Client: A loop methionine sits among aromatic rings at this site on my target, the bacterial type I-E CRISPR-associated protein Cas5/CasD.

The target is: MATLLLRLQGPMQSWGTTSRFDERDTQLEPSKSGVIGLLCAALGRDRSEPVDDLAALRMGVRVDREGVPMRDYQTATGVVAATGKRDLARTVVSPRYYLSDAAFLVGLEGDRAVLERTHHALRHPVWPLALGRKSFVPSVPVYVPDGLIEADLQTALRKWPWLLGEGKEQPESWRMVLEDKSEGSVRLDQPVAPFSARRFGPRFVKSLIVSAGDEHVPDPALA

My starting 63-residue minibinder is: MRRRYKKERLRFLYRLFIHQVEFLLWYIEEYPDDDGNKKNLLWYYKEIIETFKEFLRIYRELR

Here is the predicted structure of the unmutated complex.
Amino acid sequence: MATLLLRLQGPMQSWGTTSRFDERDTQLEPSKSGVIGLLCAALGRDRSEPVDDLAALRMGVRVDREGVPMRDYQTATGVVAATGKRDLARTVVSPRYYLSDAAFLVGLEGDRAVLERTHHALRHPVWPLALGRKSFVPSVPVYVPDGLIEADLQTALRKWPWLLGEGKEQPESWRMVLEDKSEGSVRLDQPVAPFSARRFGPRFVKSLIVSAGDEHVPDPALA
Amino acid sequence: MRRRYKKERLRFLYRLFIHQVEFLLWYIEEYPDDDGNKKNLLWYYKEIIETFKEFLRIYRELR
């Protein structure tokens, strides 16, 4: 069993499954649908291709910098009013939410052959990579050098150096969101069909505070 | 659309535009120069142009 690491860092990220007013309450971390979609882009899989191999991976997120939810105000004209009729003179401001300045280390645990192909594809992406919206380009590569780890998900996430560390010290603890089989909060972001079908199922996640400890882990930025 | 919202959107688009340009510069340096990455580079240019077009549209509405 192996874990592949990814780095999702940039001034703007968006990890929602819908574009509704309540999206800010559900996605303070990368969604599984969003991450698997990014992997499909790297692999060159169109939206009609199967995703079963990627969807079978167990996902975890380490939060290295909490994103601040922000709004981008857009307008829509001719919206359907509460009466159900289209009103061509009606303009509605439609806030679109994103996370400002977030930094995430993402782990994907599962089949080594799938992870090896994915790791290579992140270095040589077939299609452009973005952080939730196509305009939200990363500030550093998503590809993590030496990011295919022979360890379980939590161990790989716990031991990797702090993404924002320039010095010797890392935080005393990490906030992690780990996929669980049966317990925790529900996210409706599990891919259950090709993306063209627009079908997502439930996934359970646990939010944990994990001690970083005093274990020394190589910092790639200092090498 | 209210003037306050237009100003907030202009600031968002400006920050996004600057970031996209900075990304393009390091993308040229960091990724291999192959046909796949050349195609992706052109797509990123398109996104920068679309961001700037939207900025100009909102700016004109404030005049």

Consultant: That is target M12, which meets F12, R15 and L16 on the binder's first helix. The second helix lies against the target loop around P128. All structures and effects here are model predictions, untested by experiment.

Client: What does F12L+E30A+Y31F do to the interaction?

Consultant: It is predicted to loosen it greatly. Binder F12 nestles against target M12, D72, Y98 and F136, and the smaller leucine misses F136. A30 loses a backbone hydrogen bond to target R123, while F31 leaves target P125.

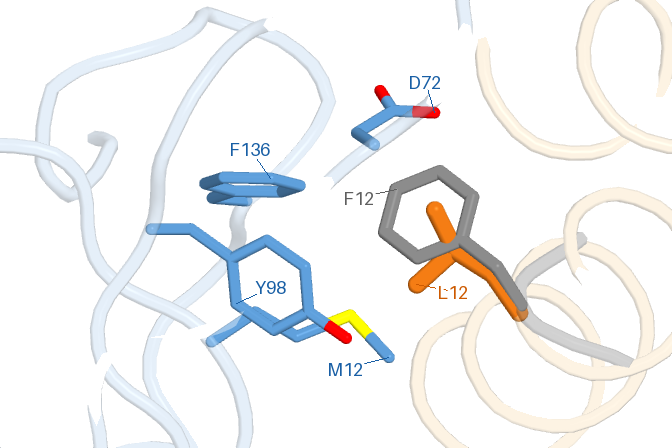
F12L is shown with the old side chain gray, the new one orange, and target M12, D72, Y98 and F136 blue. Each close-up shows one of several predicted models, with close polar atoms joined by dashes; only those that persist from model to model count as bonds in the text.

Client: In what direction, if any, would F12D+L16W+K39R move binding?

Consultant: Sharply downward, the predictions say, with no reliable pose. Aspartate puts a negative charge beside target D72, and tryptophan may crowd target M12 and F136, but these explanations are inferences.

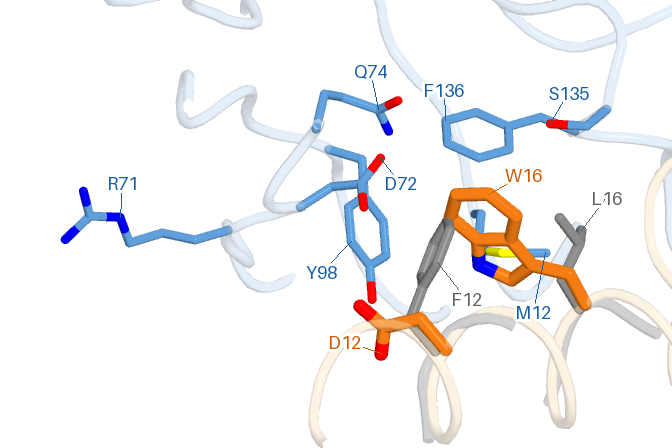
L16W and F12D appear with target M12, D72, Y98 and F136.

Client: Does M1E+P32V retain, exceed or fall short of the working design's binding?

Consultant: It falls short in the predictions. These binder loop positions lose their respective contacts with target T75 and H124, and binder W26 and E30 also lose hydrogen bonds.

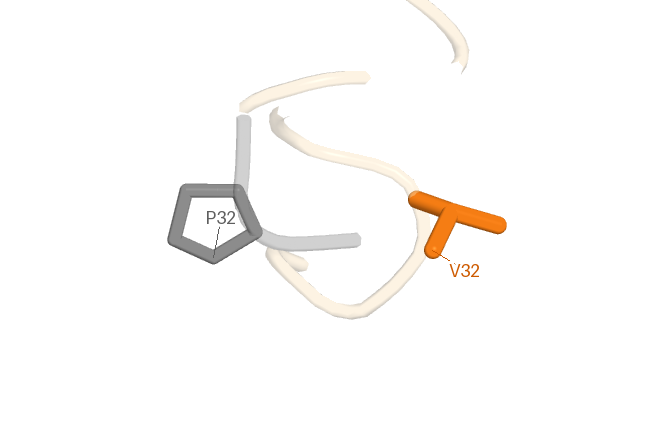
P32V is shown with the old binder laid onto the new pose.

Client: How does F23M+E47F affect the interaction?

Consultant: The modelled interaction is much looser. M23 keeps target V137 but trades P138 for S139. F47 still touches target K134 but cannot form glutamate's salt bridge. Either loss could matter.

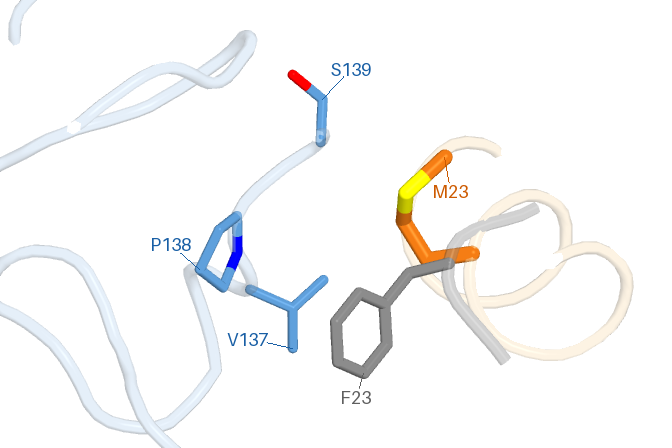
F23M appears beside target V137, P138 and S139.

Client: Which way, if any, does R15E+Y44L shift binding?

Consultant: Far downward, by prediction, and the pose is uncertain. Binder R15 pairs with target D101, which glutamate would probably repel. Leucine also lacks the hydroxyl that lets binder Y44 bond to the target's L129 backbone.

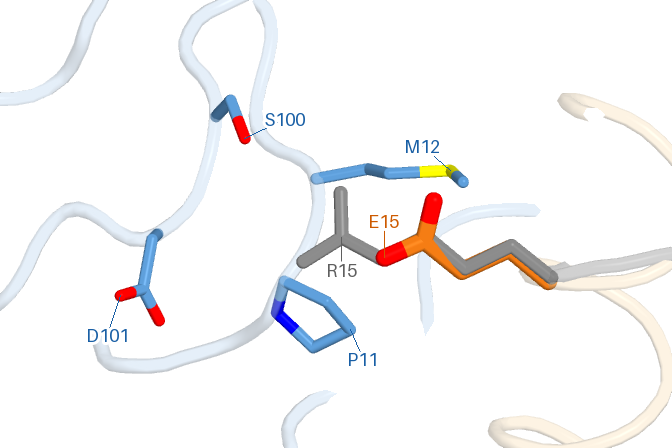
R15E appears with target P11, M12, S100 and D101.

Client: How does R9S+L16I+F23Y compare with the working design?

Consultant: Its predicted binding falls far short. Serine gives up the salt bridge to target D72. I16 loses target S135, as does binder Q20's hydrogen bond. Y23 preserves the ring's contacts with target V137 and P138.

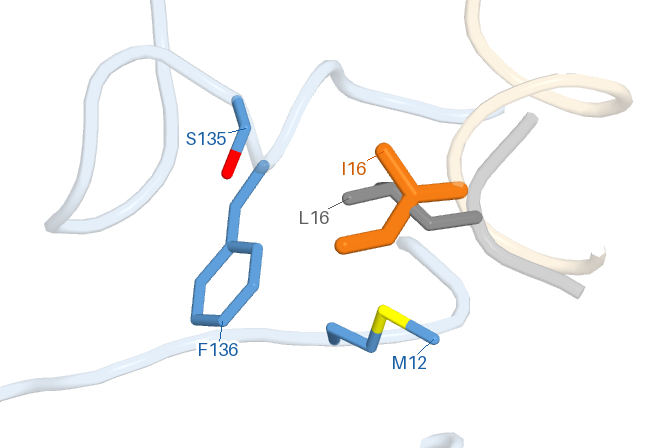
L16I appears beside target M12, S135 and F136.

Client: What does Q20M+F23Q+Y44F do?

Consultant: It is expected to loosen the interaction considerably. M20 and F44 cannot make the old hydrogen bonds to the target backbone at S135 and L129, and Q23 loses the ring's contact with target P138.

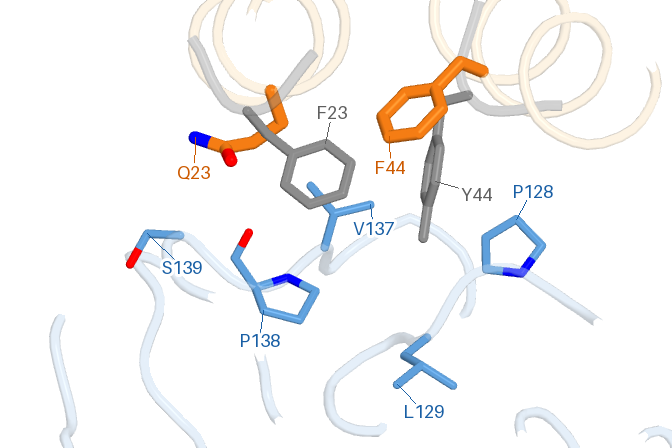
F23Q and Y44F appear with target P128, L129, V137 and P138.

Client: Where does R9F+H19W+Y44V take binding?

Consultant: Steeply downward in the predictions, without a dependable pose. Binder H19 fits among target P11, V137 and S139, where tryptophan may be too bulky. The other edits remove the groups that bond to target D72 and L129.

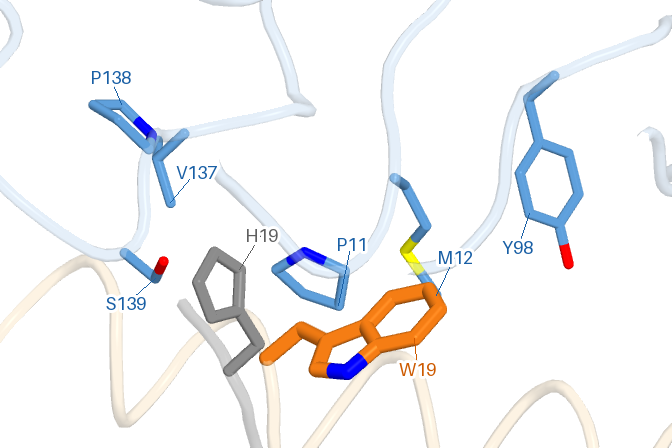
H19W is laid onto the earlier pose, near target P11, V137 and S139.

Client: How does H19W+N40R measure up?

Consultant: Far short in predicted binding, again with no trustworthy placement. Binder H19 and N40 hydrogen-bond to the target backbone at V137 and P125, and larger replacements may not fit so closely.

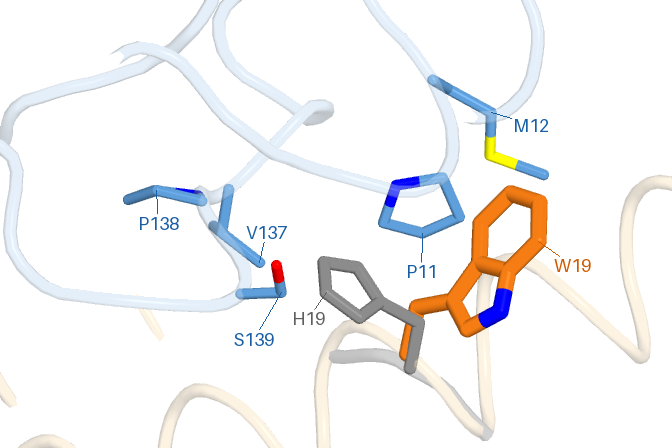
This variant's H19W is overlaid on the earlier pose, with target P11, V137 and P138.

Client: What happens to the interaction with R9V+W26L?

Consultant: It loosens, as modelled. Valine exchanges the salt bridge with target D72 for contact with Y73. Binder W26 spans target S139, V140 and P141, whereas leucine reaches only V140 and offers no side-chain hydrogen bond.

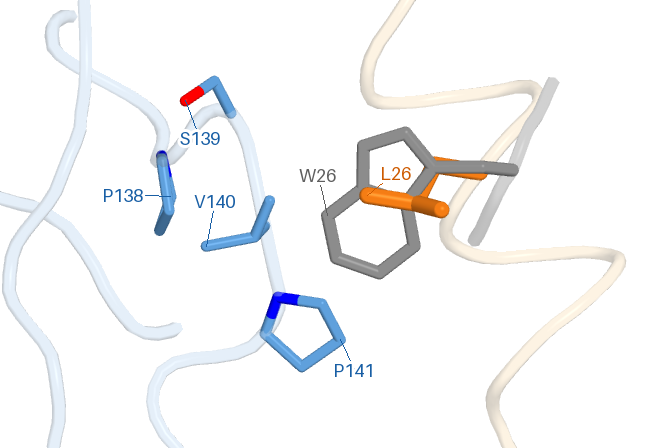
W26L appears beside target S139, V140 and P141.

Client: Does R15K+N40R move binding either way?

Consultant: Strongly downward, by computation. Lysine stays positive, yet loses the links to target S100 and D101, perhaps lacking arginine's reach. R40 keeps the bond to target P125 but no longer rests against W127 and P128.

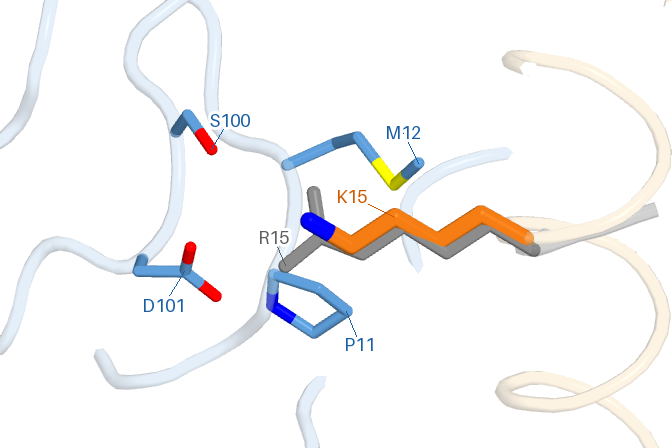
R15K appears with target M12, S100 and D101.

Client: Where does L16M+Y44F+E47N stand against the working design?

Consultant: Its expected binding falls far short. M16 keeps leucine's partners, but F44 loses target V137 and the L129 bond. N47 replaces the salt bridge to target K134 with a backbone hydrogen bond. The working design is still the starting sequence.

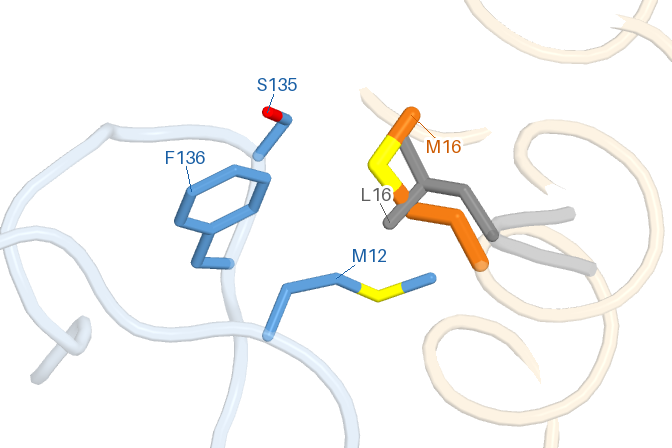
L16M appears beside target M12, S135 and F136.

Client: What does R9Q+H19N+F23Y do to the interaction?

Consultant: It is predicted to tighten it, and this variant becomes the working design. The compact N19 bonds to the target backbone at both V137 and P138, where histidine bonds only to V137. Q9 trades the salt bridge with target D72 for a bond to the Y73 backbone, and Y23 keeps phenylalanine's partners. The new bonds may outweigh those lost at binder W26 and E30, though no single edit can take the credit.

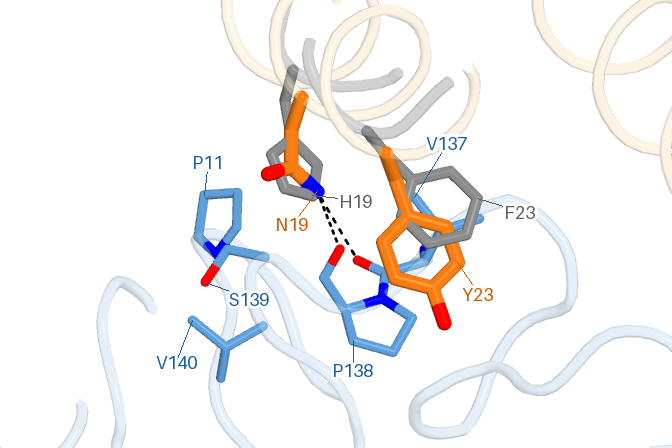
H19N and F23Y appear with target P11, V137, P138 and S139.

Client: In what direction, if any, does E8M+Q20M move binding?

Consultant: Downward, the predictions say. The methionines still touch target Y73 and V137 respectively, but the hydrogen bonds to Y73 and S135 disappear. Nonpolar contact alone seems a poor substitute.

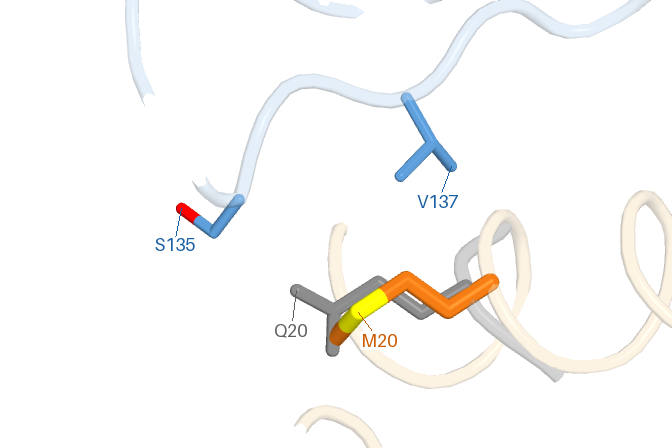
Q20M appears beside target S135 and V137.

Client: Does F12Y+N37Q retain, exceed or fall short of the working design's binding?

Consultant: It exceeds it, as modelled, so both edits carry forward. Y12 keeps the same neighbours as phenylalanine. Binder N37 has no stable contact, while the longer glutamine reaches the target's P125 backbone, a plausible source of the gain.

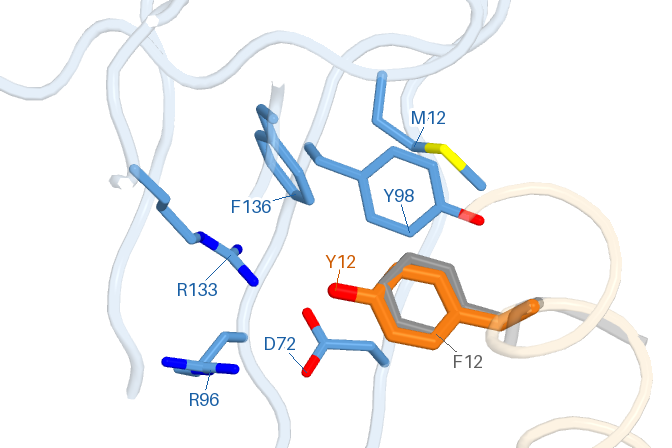
F12Y appears among target M12, D72, Y98 and F136.

Client: How does Y12F+I18V+E47L affect the interaction?

Consultant: The predicted interaction holds about level, and the working design stays as it is. F12 keeps the ring contacts, and binder position 18 makes no lasting contact either way. L47 gives up the salt bridge to target K134 and touches S135. Both that bridge and Y12's hydroxyl may be dispensable, unless the edits offset each other.

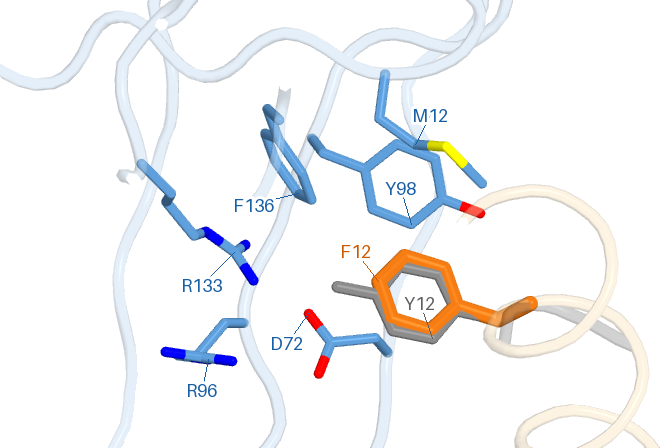
Y12F appears among target M12, D72, Y98 and F136.

Client: Which design is best overall?

Consultant: The predictions favor the one carrying R9Q+F12Y+H19N+F23Y+N37Q: MRRRYKKEQLRYLYRLFINQVEYLLWYIEEYPDDDGQKKNLLWYYKEIIETFKEFLRIYRELR

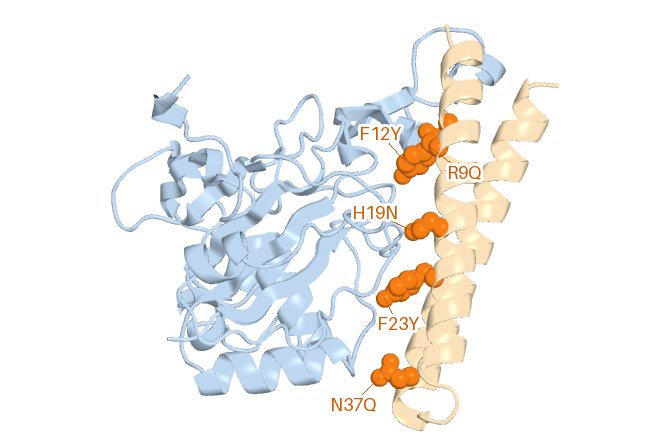
The whole final complex shows the target pale blue, the binder pale orange, and side chains changed from the start as orange spheres.

Client: So what does this target want from a binder?

Consultant: The predictions favor hydrophobic packing combined with hydrogen bonds to exposed target backbone. For packing, that means an aromatic ring at binder position 12 and leucine at 16 against target M12 and F136, a ring at 23 over target V137 and P138, and tryptophan at 26 by target P141. For backbone bonds, it means amide side chains at binder positions 9, 19, 20, 37 and 40, plus tyrosine at 44. Arginine at 15 suits target S100 and D101.

Every variant combines edits, so these preferences are inferences. With that caution, the predictions argue against acids at binder positions 12 or 15, lysine at 15, bulky replacements at 19 or 40, removing the rings at 12 or 23, and stripping the hydrogen-bonding groups from 20 or 44.